A nanobody against V-set and transmembrane domain-containing protein 1

The surface this nanobody covers combines hydrophobic side chains on β-strands, neighbouring loops that mix polar and nonpolar residues, and a leucine-rich helical stretch near the start of the chain. It belongs to V-set and transmembrane domain-containing protein 1 from Caniformia, the dog-like carnivores. All structures and binding effects described here are computed, not measured.

Target sequence: MLTEFLSLLCLGLSLGFEDEKKNETLPKPSFSALSSLVVGYRGNVTLRCQSHFQNVTFMLGKLQDSRYRQEQRSTGHKAEFLLTHLEPKDAGMYFCAYKTMVSQEWSGESEYLQLKVRDVHDGHGAMEGKN

Starting nanobody: QVQLQESGGGLVQAGGSLRLSCTYSGQTGNIVFVGWFRQAPGKERETVATIRIYLGTAQYADAVKGRFTISRDNAKDTVYLEMNSLKPEDTAVYYCASVKLLSAGTYRINWGQGTQVTVSS

Numbering is sequential along each chain rather than by an antibody scheme, and CDR1 to CDR3 are the nanobody's binding loops. Each mutant is built on and compared with the reference, the best design so far, which is initially the starting nanobody.

Mutant 1. Tyr54Ser, set against the reference, is predicted to bind far worse. In CDR2, Tyr54 lies against target Met59, Gly61, Lys62, Ser66 and Phe95 and hydrogen-bonds to the backbone of target Tyr68. The mutant cannot be placed reliably on the target, probably because serine is too small and polar to cover this partly hydrophobic patch.

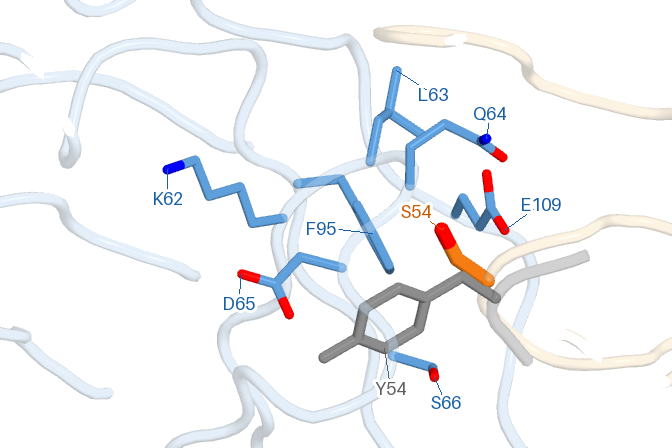
Tyr54Ser near target Lys62, Ser66 and Phe95, with the old side chain gray, the new one orange and target residues blue. Throughout, dashed lines are the polar contacts of just the one model drawn; some don't hold up in repeat predictions, and the text doesn't count them.

Mutant 2. Thr50Met pushes predicted binding sharply downward. Thr50, in CDR2, has no steady contact with the target, and the mutant has no dependable bound model, so contacts do not explain the loss. One possibility is that the longer side chain disturbs the base of the loop.

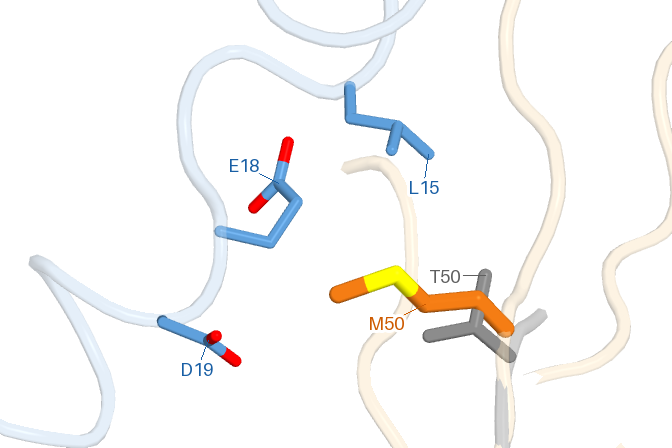
Thr50Met with target Leu15, Glu18 and Asp19.

Mutant 3. After Arg52Ser and Tyr107Ser together, modelled binding is greatly reduced. Arg52 of CDR2 rests against target Glu109, forms a salt bridge with it and hydrogen-bonds to target Tyr112, while Tyr107 of CDR3 only grazes target Leu8. No convincing complex emerges. Loss of the charge pair is the likelier cause, but this mutant cannot separate the two changes.

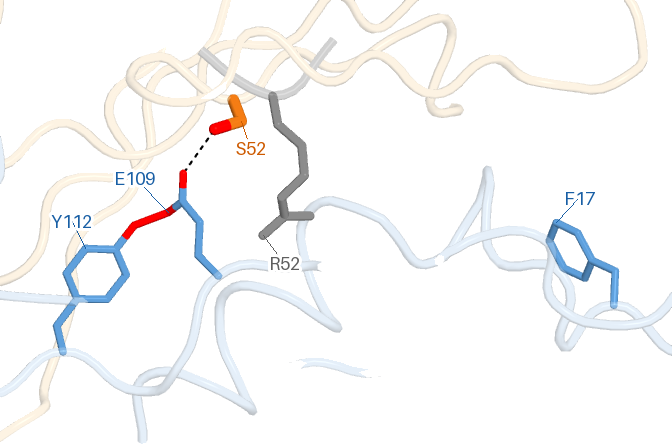
Arg52Ser with target Phe17, Glu109 and Tyr112.

Mutant 4. The Leu55Gly and Arg108Leu changes together hurt predicted binding badly. Leu55 of CDR2 nestles against target Phe95, Trp106 and Glu109, whereas Arg108 of CDR3 just brushes target Leu8. The mutant's position on the target is uncertain. Glycine offers the aromatic rings no side chain and loosens the backbone, which may explain the loss, although Arg108Leu could contribute.

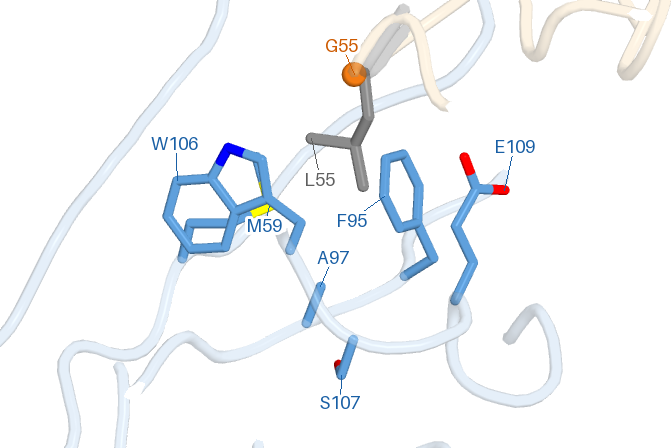
Leu55Gly, overlaid on the reference pose, with target Phe95, Trp106 and Glu109.

Mutant 5. Ile109Met comes out about equivalent to the reference in predicted binding. The binder's Ile109, in CDR3, leans on Leu11 in the target's helical stretch. Methionine makes only glancing contact with that leucine, and the nanobody shifts. A snug fit here seems to matter little, and the reference keeps its isoleucine.

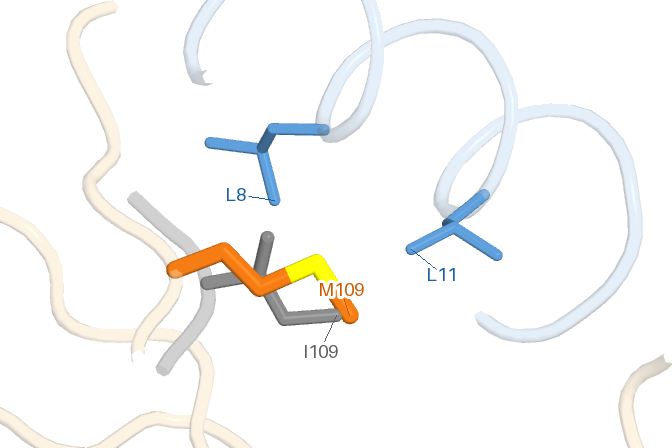
Ile109Met with target Leu8 and Leu11.

Mutant 6. Tyr54Pro with Leu101Ser drives computed binding steeply down. The pair removes the tyrosine's broad contact around target Phe95, along with the CDR3 leucine that sits against target Leu63, Met93 and Tyr112. No trustworthy binding arrangement is found. Proline constrains the backbone and serine is a poor partner for hydrophobic groups, so either change could be responsible.

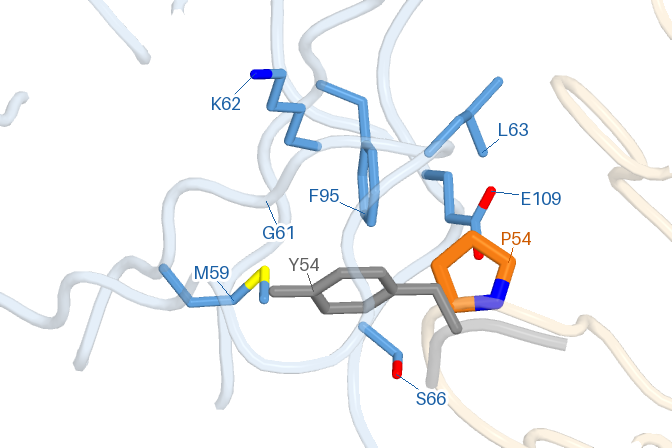
Tyr54Pro, superimposed on the reference pose, with target Met59, Lys62 and Phe95.

Mutant 7. With Thr50Ile, predicted binding is reduced, though less severely than with methionine. Again there is no lasting target contact to lose, and the mutant's placement is unresolved. Isoleucine branches near the backbone as threonine does, which may soften the damage, but it is larger and lacks the hydroxyl.

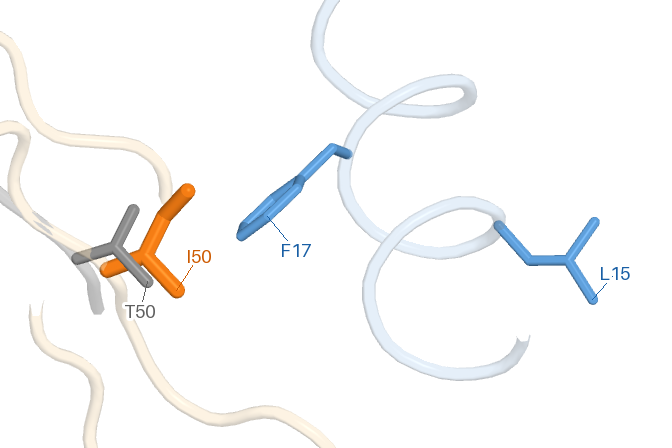
Thr50Ile with target Leu15 and Phe17.

Mutant 8. The Tyr54Phe change hurts modelled binding, but less than serine did. Phenylalanine keeps the ring and drops only the hydroxyl, the likely source of the hydrogen bond to the target's Tyr68 backbone. With no reliable model of this complex, we can only infer that both ring and hydroxyl help tyrosine in the starting pose.

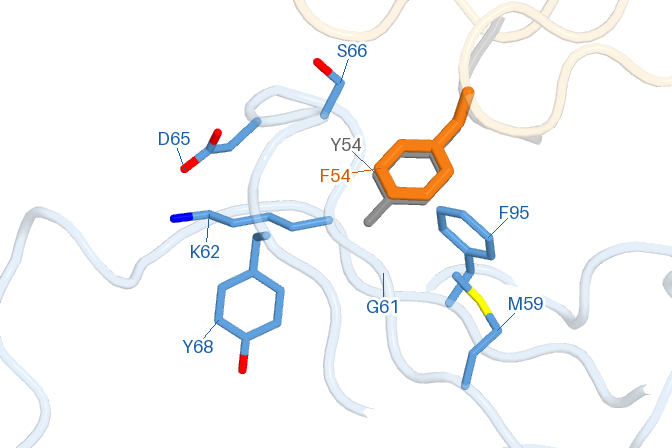
Tyr54Phe with target Met59, Tyr68 and Phe95.

Mutant 9. Arg52Met, compared with the reference, is expected to bind much more weakly. Methionine has much of arginine's reach, but cannot form the salt bridge to target Glu109 and is a poor hydrogen-bond partner for target Tyr112. The prediction settles on no clear complex. This single change suggests that the position needs arginine's charged tip as well as its length.

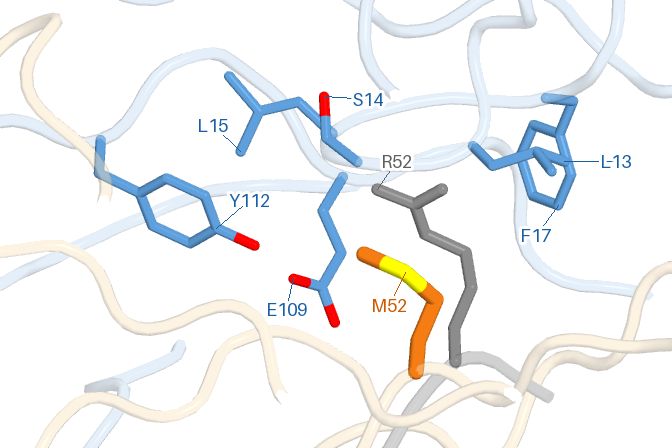
Arg52Met with target Phe17, Glu109 and Tyr112.

Mutant 10. Thr50Phe sends predicted binding a long way downward. As before, no steady contact is at stake and the bound arrangement is uncertain. Methionine, isoleucine and phenylalanine are all larger and more hydrophobic than threonine, so the binder may need a small or polar residue here to hold its shape.

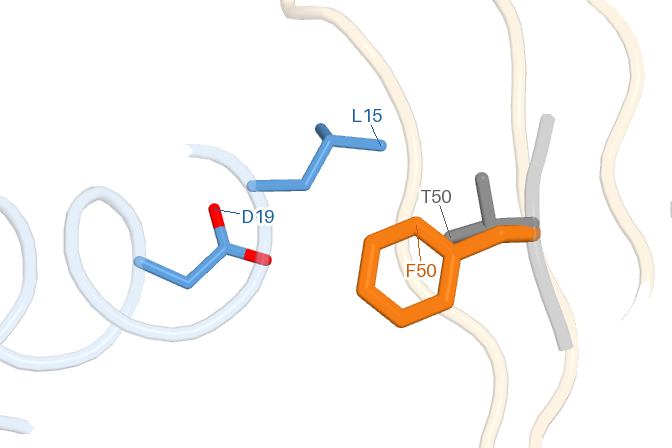
Thr50Phe with target Leu15 and Asp19.

Mutant 11. Following Arg52Ser and Tyr54Ile, computed binding is much reduced. The pair gives up both the salt bridge to target Glu109 and the ring lying against target Met59 and Phe95, and no credible pose results. Replacing Arg52 alone was already very costly, so this says little about isoleucine at position 54.

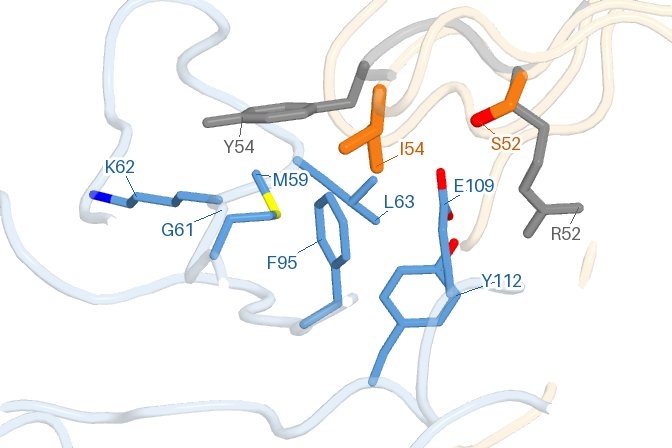
Tyr54Ile and Arg52Ser, laid onto the reference pose, with target Phe95, Glu109 and Tyr112.

Mutant 12. The Ile53Arg and Tyr54Ile changes together help predicted binding greatly. In CDR2, Ile53 had no steady target contact, whereas Arg53 hydrogen-bonds to the backbone of target Leu63. Ile54 keeps the tyrosine's contacts with target Ser66 and Phe95 and adds Leu63, giving up Met59, Gly61, Lys62 and the bond to Tyr68. As the nanobody shifts, its Val32 also meets Leu63, while Asn30 stops leaning on target Gln64 and Arg52 loses its bond to target Tyr112. Gripping the Leu63 loop by both backbone and side chain plausibly outweighs these losses, though neither change can be credited alone. This mutant becomes the reference.

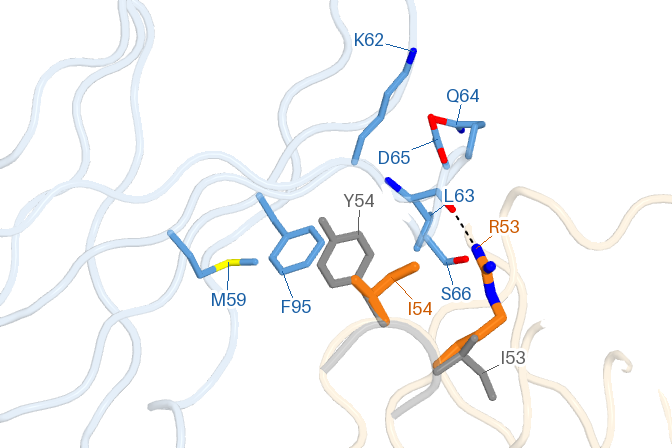
Tyr54Ile and Ile53Arg with target Leu63, Ser66 and Phe95.

Mutant 13. Ile54Phe, against the new reference, is predicted to bind far worse. Ile54 fits against target Leu63, Ser66 and Phe95, while the phenylalanine mutant cannot be positioned with confidence. Both residues are hydrophobic, so shape probably matters: a wide, flat ring may not fit the shifted interface. Since Arg53 is still present, the result also shows that the gain depends on what sits beside it.

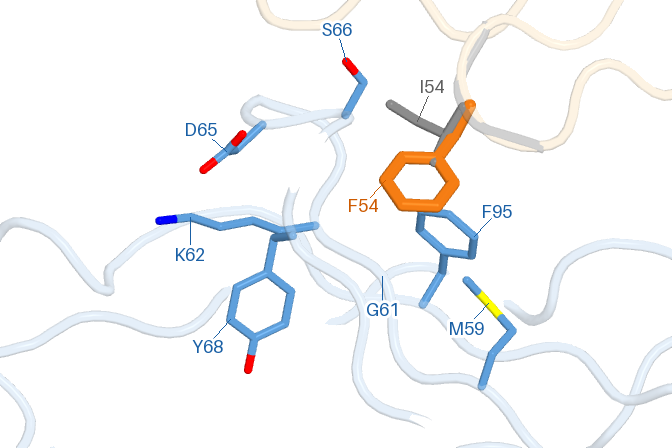
Ile54Phe with target Met59, Ser66 and Phe95.

Mutant 14. Phe33Lys moves predicted binding upward. Phe33, in CDR1, had no steady target contact. Lys33 lies along Phe17 in the target's helical stretch and hydrogen-bonds to its backbone, a dual role suited to a hydrocarbon stem ending in an amine. The pose shifts, bringing Arg52 snugly against target Glu109, while Tyr107 leaves target Leu8 and Arg108 loses a salt bridge to target Glu4. The hold on Phe17 appears to be worth the trade, and this mutant becomes the reference, carrying Lys33, Arg53 and Ile54.

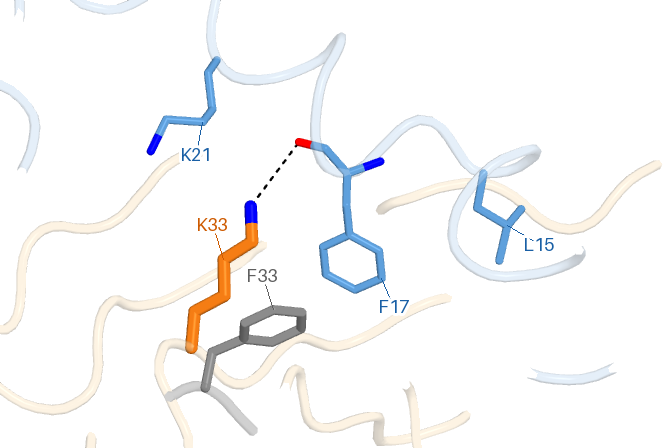
Phe33Lys with target Leu15, Phe17 and Lys21.

Mutant 15. After Ile109Val, modelled binding is essentially unchanged. By now the binder's Ile109 only skims target Leu8, and the shorter valine has no steady contact, while framework residues Phe37 and Arg45 pick up target Leu11. As with methionine, the position appears tolerant. The change is not carried forward.

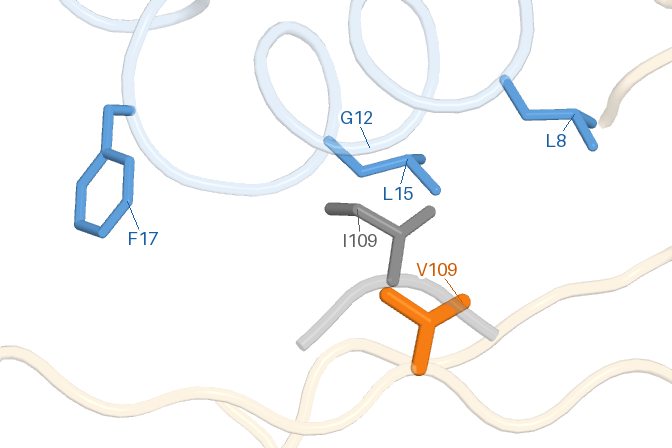
Ile109Val with target Leu8, Leu15 and Phe17.

Mutant 16. The Lys100Leu change is about neutral for predicted binding. Neither side chain at this CDR3 position engages the target steadily, which probably explains why swapping a charge for a hydrophobic group does so little. The reference keeps Lys100.

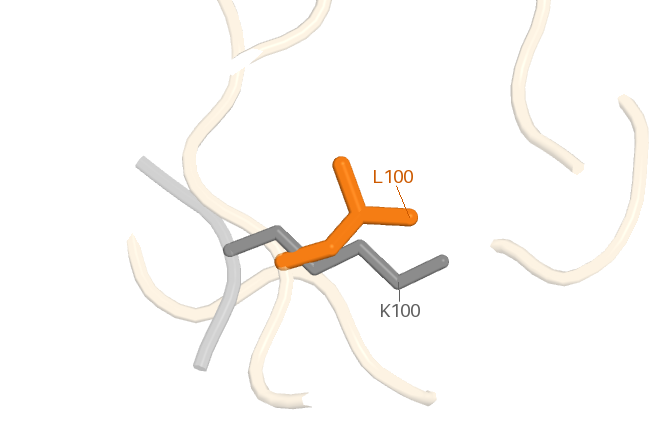
Lys100Leu, with no target residue close enough to be drawn.

Mutant 17. Arg52Ser with Ile109Val falls far below the reference in predicted binding. Ser52 still touches target Glu109 and hydrogen-bonds to it, but the salt bridge is gone, and Val109 loses the faint contact with target Leu8. The nanobody shifts, and both Arg53 and Ile54 let go of target Leu63. Because Ile109Val alone was neutral, Arg52Ser is the likely cause. A neutral hydrogen bond apparently cannot replace the charge pair in holding CDR2 in place.

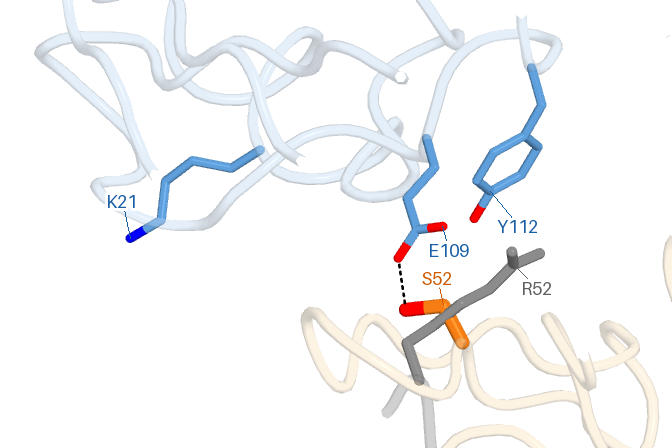
Arg52Ser with target Lys21, Glu109 and Tyr112.

The best design overall is mutant 14, which carries Phe33Lys, Ile53Arg and Tyr54Ile. It is predicted to bind far better than the starting nanobody, with moderate confidence in the modelled interface.

Final nanobody: QVQLQESGGGLVQAGGSLRLSCTYSGQTGNIVKVGWFRQAPGKERETVATIRRILGTAQYADAVKGRFTISRDNAKDTVYLEMNSLKPEDTAVYYCASVKLLSAGTYRINWGQGTQVTVSS

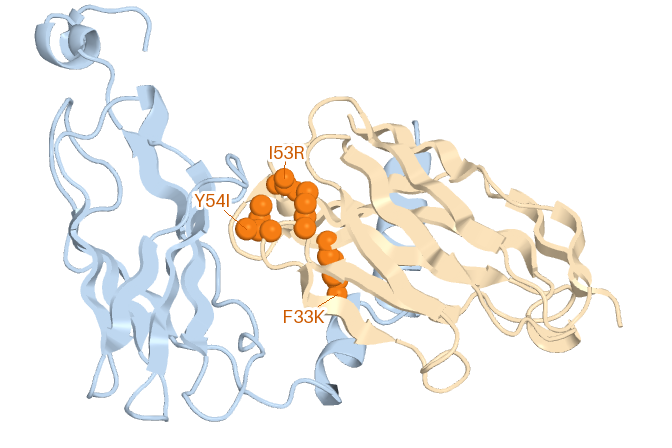
The whole final complex, with the target pale blue, the binder pale orange and the side chains that differ from the start as orange spheres.

The predictions favor a binder anchored by CDR2. They keep arginine at position 52 to pair with target Glu109, and favor Arg53 together with Ile54, one bonding to the backbone of target Leu63 and the other fitting against Leu63, Ser66 and Phe95. At position 33 they favor lysine, which reaches both the side chain and the backbone of target Phe17.

Hydrophobic side chains fill out the modelled interface. Leu55 covers target Met59, Phe95 and Trp106, while Val32 and Leu101 share target Leu63 and Tyr112. Phe37, Val99 and Trp111 meet the target's helical stretch. These roles are less certain, since Leu55 and Leu101 were changed only alongside other residues and the rest were never varied.

The predictions argue against an uncharged residue at 52, a larger hydrophobic one at 50, and serine or phenylalanine at 54, while the changes tried at 100 and 109 make little difference. Overall, they favor hydrophobic side chains shaped to fit the target's exposed patches, with long, positively charged ones placed to reach its glutamate and its backbone.